User: The target is a bacterial PIN domain nuclease: MKLLLDTHAALWWVSDDDRFGTTAERLMLASDAQVLLSAVVMWEITVKQALGKLTVPPTWSQTLLAGGANELPITLRHAAKVGDLPDHHRDPFDRLLVAQALTEDAILLSRVPALHAYGAAIAW

The starting minibinder is: DDEDEDEEMDALLNELKSGNVSDWTVYRILDKAELYKEKAKNRYKAQVEKVKKNPDDEELKEELEKRRERYRKRYKMFLKVFIAVKAYEAQ

Predicted starting complex, target first:
Amino acid sequence: MKLLLDTHAALWWVSDDDRFGTTAERLMLASDAQVLLSAVVMWEITVKQALGKLTVPPTWSQTLLAGGANELPITLRHAAKVGDLPDHHRDPFDRLLVAQALTEDAILLSRVPALHAYGAAIAW
Amino acid sequence: DDEDEDEEMDALLNELKSGNVSDWTVYRILDKAELYKEKAKNRYKAQVEKVKKNPDDEELKEELEKRRERYRKRYKMFLKVFIAVKAYEAQ
Repeated sequence: MKLLLDTHAALWWVSDDDRFGTTAERLMLASDAQVLLSAVVMWEITVKQALGKLTVPPTWSQTLLAGGANELPITLRHAAKVGDLPDHHRDPFDRLLVAQALTEDAILLSRVPALHAYGAAIAW
Repeated sequence: DDEDEDEEMDALLNELKSGNVSDWTVYRILDKAELYKEKAKNRYKAQVEKVKKNPDDEELKEELEKRRERYRKRYKMFLKVFIAVKAYEAQ
């Protein structure tokens, strides 16, 4: 069972933050969980840190990888899939994460309600 | 037993955060946290298989939830220890 973390899910998981969803936590700890850490999440964090809009734990990505997450690169298939998405949501990070979730047959762990409109499996 | 392991890991995490530990001790603490996490994961996975084979057995399902919670606790402890090790390395 492939699970794809959005940016806030990734950060809340490593921080043991109560905002992490109960259903999402059960999935993360399932015996067959395959947790994916997308390069999109690193990209979003890097951009927002540069703008002064986000502060993150210094070792957030290393912590996720040590906990058993696997890196998911951005591929040409992922990028192309963005073009098939309807124009419901304009955040380029969210659109690419949804494209990855659809391409990889992954459940996207996200609290963002608007993402349901794209037809990806969403849990929280 | 599981409560003794929890108390041990709490004490080791506090020792690690104190900063008065050797490199060897730091990585031994990390190895132990990972060992306890992996043991709990393996016991949980084995119980999942038992429940799959006997899905109406309430005693097996009760044990499954117990092992899930134990794994959850060990996983979270491992992440705390890992973060503390990375803080130690940054000094």

Reply: All structures and effects on binding here are computed predictions, not measurements.

User: In the first round, does R72V+F82Q help or hurt? The binder's Arg72 salt-bridges target Glu25 and touches Leu29, while its Phe82 rests on target Gln62, Thr63 and Ala66.

Reply: It is predicted to hurt badly, leaving no reliable pose. Losing a charge pair and an aromatic contact together may be too much.

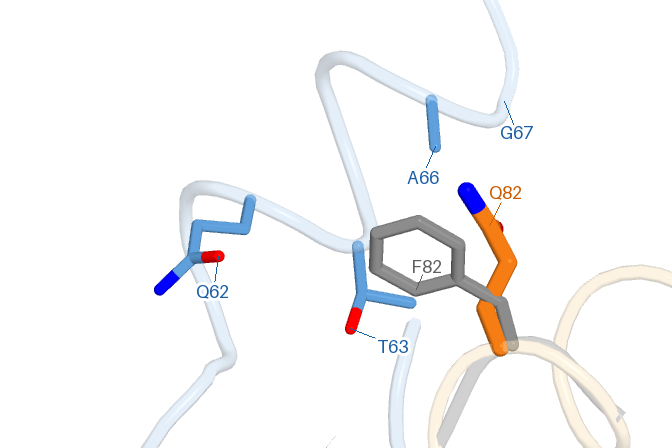
F82Q overlaid on the earlier pose near target Gln62, Thr63 and Ala66, with old side chains gray, new orange and target residues blue. Throughout, dashed lines are the polar contacts of just the one model drawn; the text counts only contacts that most of the models share.

User: With Y71G+F82E, would binding suffer? Binder Tyr71 lies against target Leu29, and Phe82 is as before.

Reply: Yes, severely, in the prediction. No convincing complex forms. Glycine removes a ring and can loosen the helix, while glutamate probably suits Phe82's uncharged patch poorly.

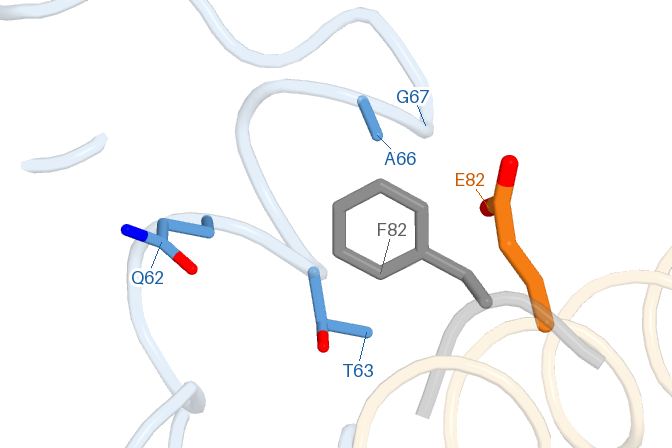
F82E near target Gln62, Thr63 and Ala66.

User: Is F82Q+K86E deleterious? Besides Phe82, it replaces binder Lys86, which touches target Thr59 and hydrogen-bonds to Gln62.

Reply: Yes, predicted to be strongly deleterious, with placement again uncertain. Polar replacements for Phe82 are the common thread, though none is tested alone.

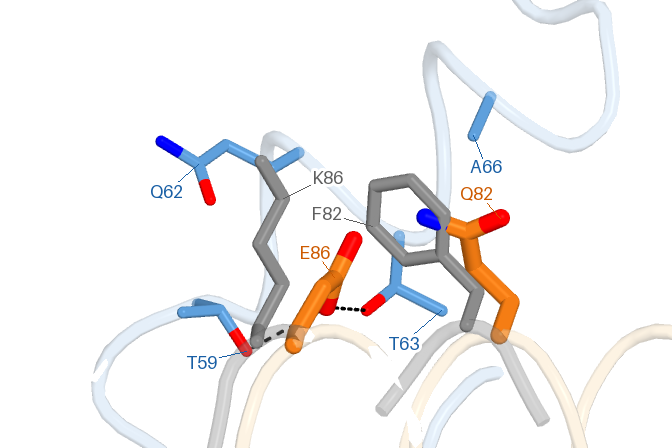
F82Q+K86E near target Thr59, Gln62, Thr63 and Ala66.

User: Does V48R+R68K help or hurt? Binder Val48 grazes target Ser31, and Arg68 leans on target Arg26 despite their like charges.

Reply: The prediction is that it hurts greatly. Arg48 still only grazes Ser31, and Lys68 keeps the repulsion without the packing. Salt bridges from binder Glu65 to target Arg26 and binder Lys76 to target Glu25 vanish, which may explain the loss.

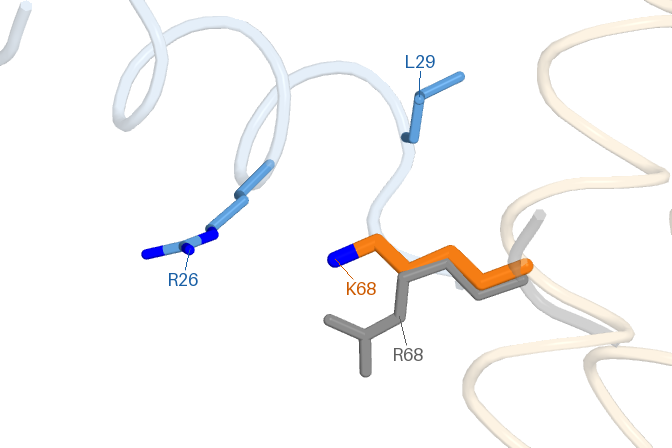
R68K near target Arg26 and Leu29.

User: Would binding suffer with R68Y+F82M, replacing those same contacts of binder Arg68 and Phe82?

Reply: Yes, predicted binding falls sharply. Tyr68 packs against target Arg26 and Leu29, but Met82 misses Gln62, and binder Tyr75 and Leu79 lose contacts. Methionine may be an incomplete substitute for the ring.

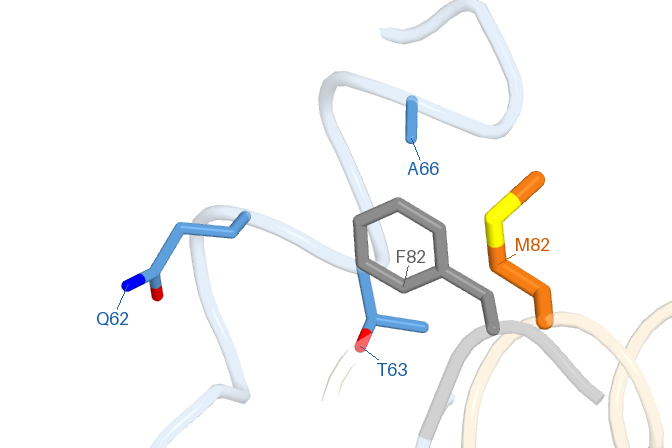
F82M near target Gln62, Thr63 and Ala66.

User: Is E65I+F78L deleterious? Binder Glu65 pairs with target Arg26, and Phe78 covers target Ala66.

Reply: Yes, the predicted loss is large. Ile65 finds no lasting partner and Leu78 scarcely reaches Ala66. New contacts elsewhere apparently cannot replace the charge pair and the ring's reach.

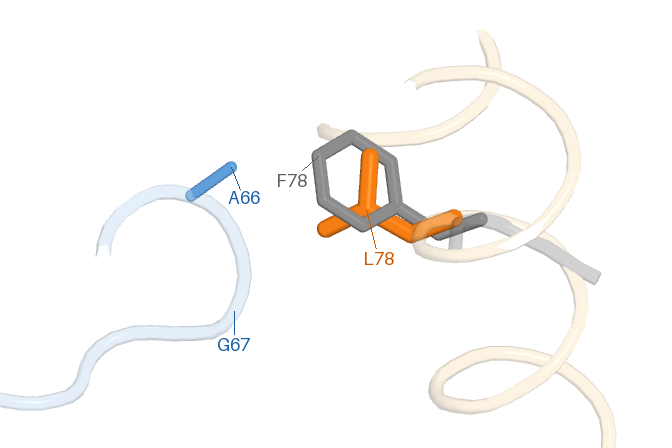
F78L near target Ala66 and Gly67.

User: Does Y75L+I83M help or hurt? Binder Tyr75 touches target Trp13, Leu29 and Gly67, hydrogen-bonding to Trp13 and the Gly67 backbone. Ile83 touches target Thr63.

Reply: It is predicted to help, and becomes the running best. Leu75 only brushes tyrosine's partners, while Met83 adds target Pro57. Binder Tyr44 and Lys76 gain hydrogen bonds to the backbones of target Leu29 and Trp13 respectively, although both Glu25 salt bridges go. The smaller leucine may let the binder settle differently, but neither substitution is isolated.

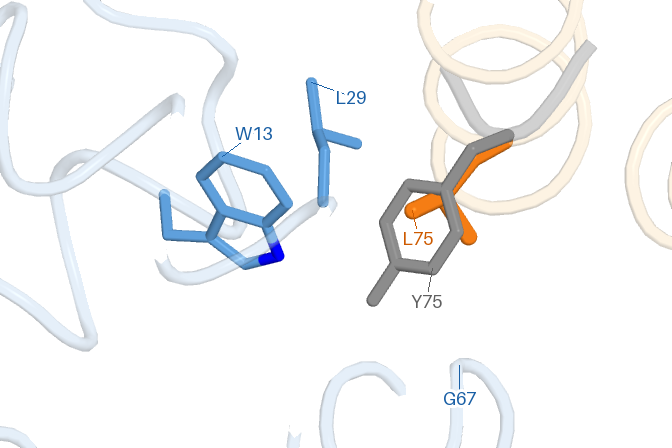
Y75L near target Trp13, Leu29 and Gly67.

User: If K61Q+R72K were added, would binding suffer? Binder Lys61 has no lasting contact, and Arg72 now touches only target Leu29.

Reply: No, it is expected to hold steady, so the running best stands. Gln61 stays unengaged, while Lys72 keeps Leu29 and restores a salt bridge to target Glu25. Either long, positive side chain seems to serve.

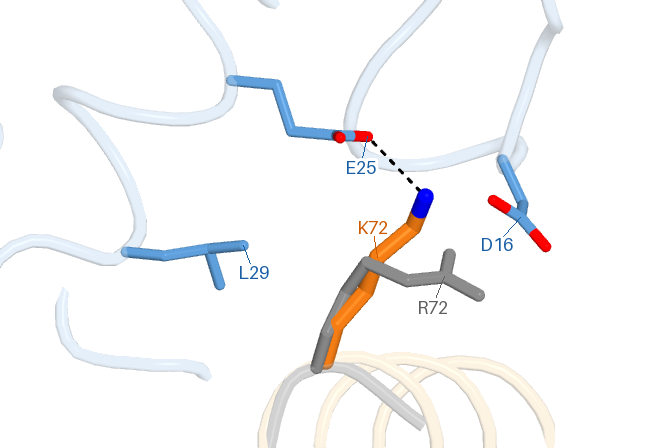
R72K near target Asp16, Glu25 and Leu29.

User: Is K76R+K80R deleterious? Both binder lysines salt-bridge target Asp16, and Lys76 also holds target Trp13 through packing and its backbone hydrogen bond.

Reply: No, it is predicted to be neutral and is not kept. The arginines reproduce those contacts, probably because charge and reach are preserved.

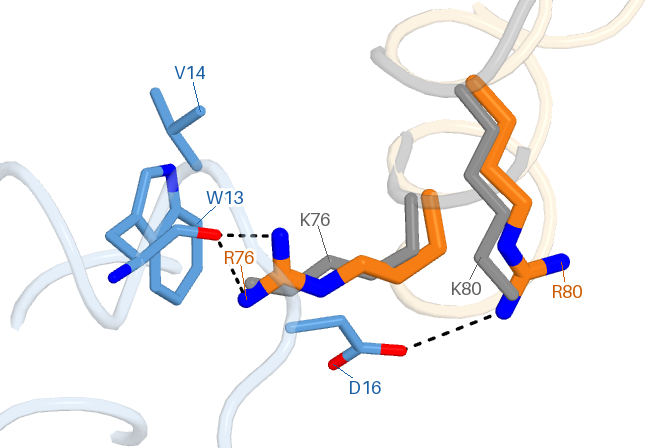
K76R+K80R near target Trp13, Val14 and Asp16.

User: Does R74T+L79M help or hurt? Binder Arg74 has no persistent partner, and Leu79 touches target Thr63.

Reply: It helps in the prediction, giving a new running best. Thr74 remains out of contact, while Met79 spans target Trp13, Val14 and Thr63. Its longer, flexible chain plausibly fills this largely nonpolar patch, though Thr74 could contribute.

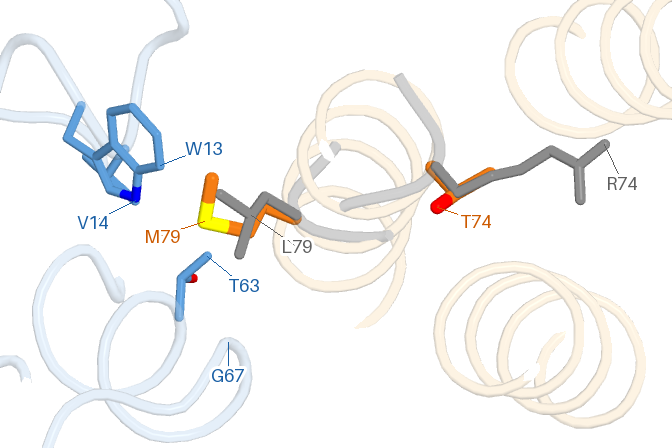
R74T+L79M near target Trp13, Val14 and Thr63.

User: Would binding suffer with K37R+K76E? Binder Lys37 brushes target Ala66, and Lys76 holds target Trp13 and Asp16.

Reply: Yes, predicted binding weakens. The pose changes, with Arg37 pairing with target Glu25 and Glu76 with target Arg26. Repulsion from Asp16 likely disfavors the original placement.

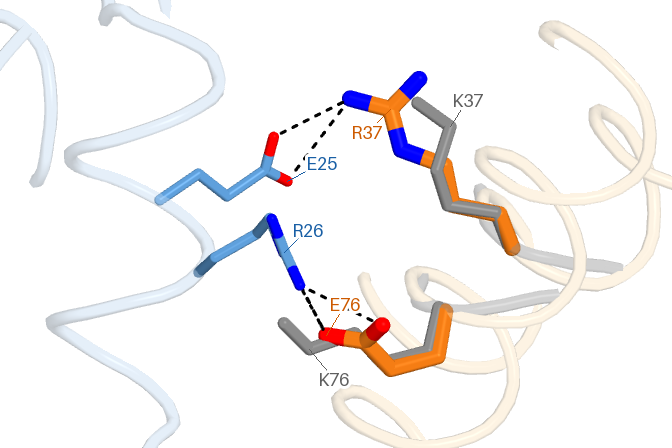
K37R+K76E near target Glu25 and Arg26, with the old binder overlaid on the new pose.

User: Is R68K+K76E deleterious? Alongside Lys76, it replaces binder Arg68, now against target Leu29 and still near Arg26.

Reply: Yes, it is predicted to be deleterious. The binder shifts again, with Lys68 touching Leu29 and Glu76 lacking a steady partner. Charge reversal at 76 is again the suspect.

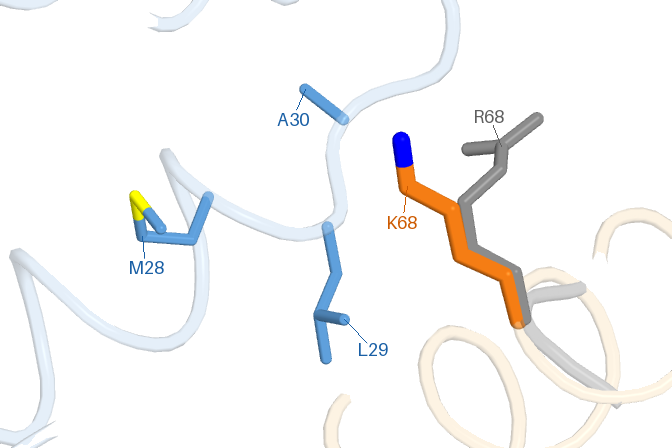
R68K near target Met28, Leu29 and Ala30, with the old binder overlaid on the new pose.

User: Does L75K+K76L help or hurt? Binder Leu75 sits on target Gly67, next to Lys76's contacts with target Trp13 and Asp16.

Reply: It is predicted to hurt heavily, with no dependable pose. The swap probably puts charge against an uncharged surface while removing Asp16's partner.

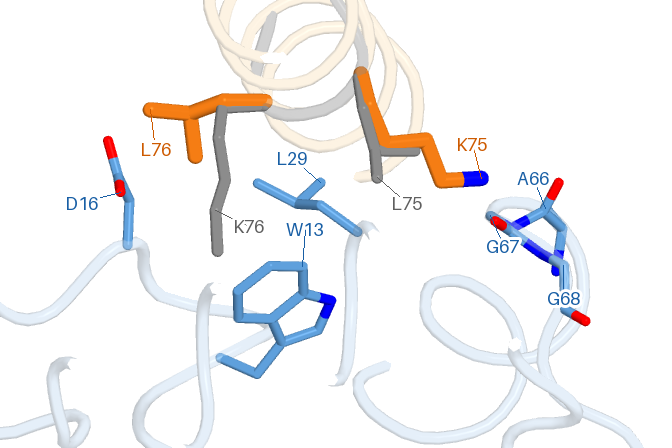
L75K+K76L overlaid on the earlier pose near target Trp13, Asp16 and Gly67.

User: Would binding suffer with K37V+V48P? Binder Lys37 skims target Ala66, and Val48 now packs against target Ser31.

Reply: Yes, drastically, by prediction. No clear placement emerges. Proline may disrupt the binder's second helix, since it cannot donate a backbone hydrogen bond.

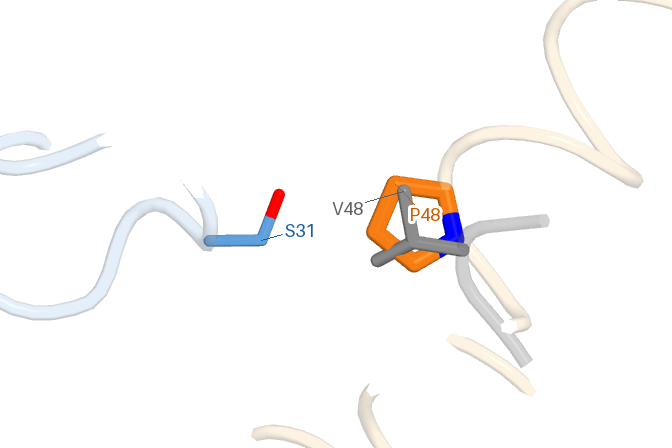
V48P overlaid on the earlier pose near target Ser31.

User: Is K37M+R72M deleterious? Binder Lys37 skims target Ala66, while Arg72 now lies against target Glu25 and Leu29.

Reply: Yes, the predicted damage is large. The binder relocates, putting Met37 on target Thr59 and Met72 on Ala66 and Gly67. Positive charge near Glu25 may help set the orientation.

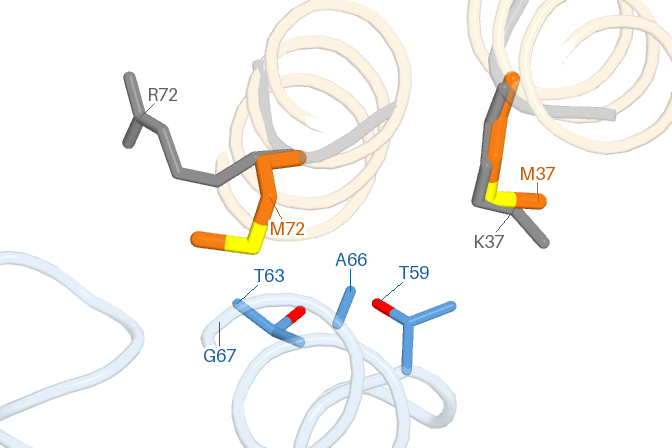
K37M+R72M near target Thr59, Ala66 and Gly67, with the old binder overlaid on the new pose.

User: Does K45S+R68D help or hurt? Binder Lys45 grazes target Ser31, and Arg68 touches target Leu29 near Arg26.

Reply: It is expected to hurt considerably. Ser45 loses contact and Asp68 hardly reaches Leu29. Binder Arg72 regains its Glu25 salt bridge, but Glu65 loses target Arg26. Relieving the repulsion apparently does not offset these losses.

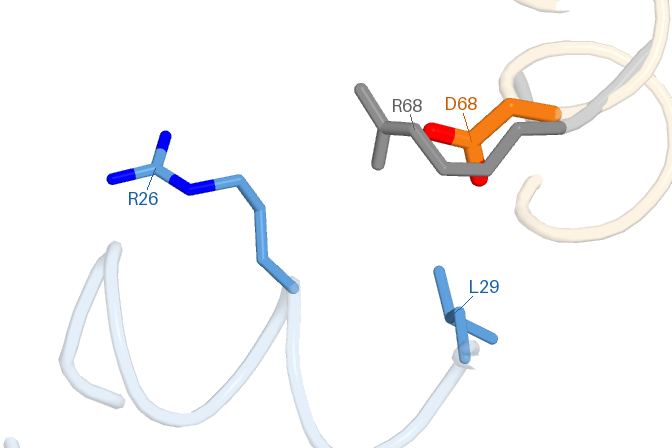
R68D near target Arg26 and Leu29.

User: Would binding suffer with L75M+K86L? Binder Leu75 touches target Gly67, and Lys86 touches target Thr59.

Reply: Yes, modelled binding declines. Met75 keeps Gly67, and Leu86 touches both Thr59 and target Gln62, so the contacts do not explain the drop.

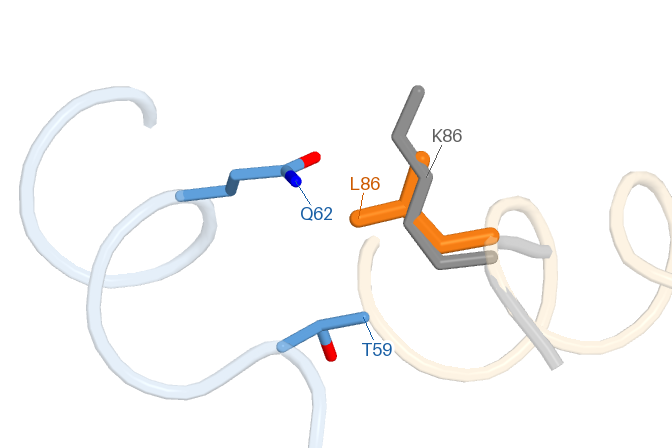
K86L near target Thr59 and Gln62.

User: Is R68Q+M83N deleterious? Binder Arg68 rests on target Leu29, and Met83 now covers target Val14 and Thr63.

Reply: Yes, predicted binding is poorer. Gln68 keeps Leu29, but binder Glu65 loses target Arg26. Asn83 trades its packing for a hydrogen bond to target Thr59, probably a poor exchange.

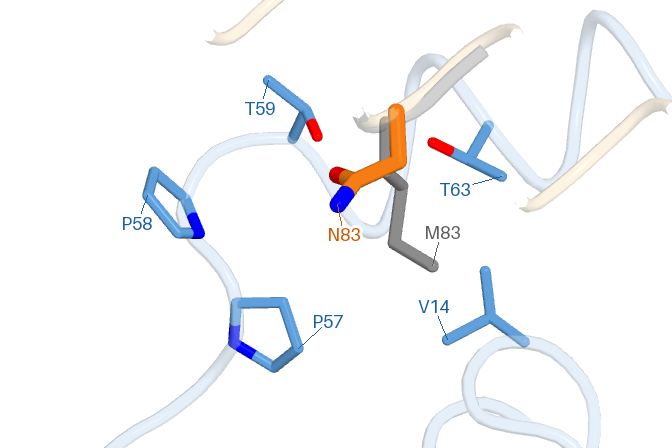
M83N near target Val14, Thr59 and Thr63.

User: Does K17E+M83K help or hurt? Binder Lys17 has no stable target contact, and Met83 covers target Val14 and Thr63.

Reply: It hurts, according to the prediction. Glu17 stays unengaged. Lys83 keeps Thr63 but hydrogen-bonds to Val14's backbone instead of packing against it, again suggesting a preference for nonpolar contact.

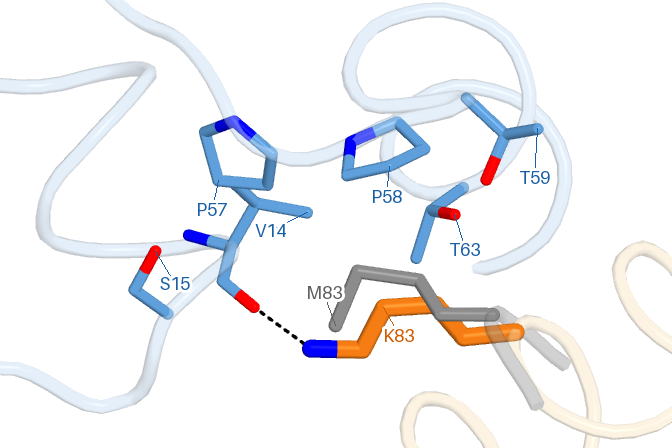
M83K near target Val14, Pro57 and Thr63.

User: Which design is best overall?

Reply: The one carrying R74T+Y75L+L79M+I83M, predicted to bind better than the start and with a confidently modelled interface: DDEDEDEEMDALLNELKSGNVSDWTVYRILDKAELYKEKAKNRYKAQVEKVKKNPDDEELKEELEKRRERYRKTLKMFMKVFMAVKAYEAQ

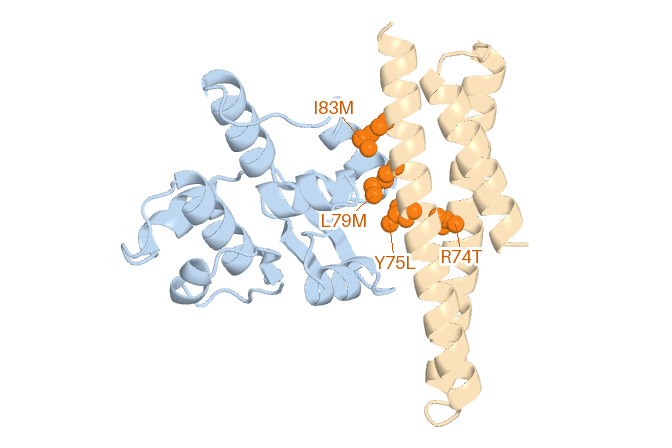
The final complex, with the target pale blue, the binder pale orange and substituted side chains as orange spheres.

User: What does this target want from a binder?

Reply: The predictions favor a nonpolar face on the binder's third helix: Phe78 and Phe82 over target Ala66, Leu75 against Gly67, and flexible methionines at 79 and 83 over Val14 and Thr63, with Met79 also reaching Trp13.

Around that face, they favor lysine or arginine at binder 76 for target Asp16 and Trp13, and at 72 near Glu25, plus Glu65 for target Arg26. Binder Arg68, Tyr71 and Tyr44 surround target Leu29, while Val48 meets Ser31 and Lys86 meets Thr59. Every variant replacing Arg68 fares worse, despite its like-charged neighbor.

They disfavor polar residues at binder 82 and 83, loss of positive charge at 72 or 76, and proline within the second helix. Because substitutions always come in pairs, each single-position preference remains an inference.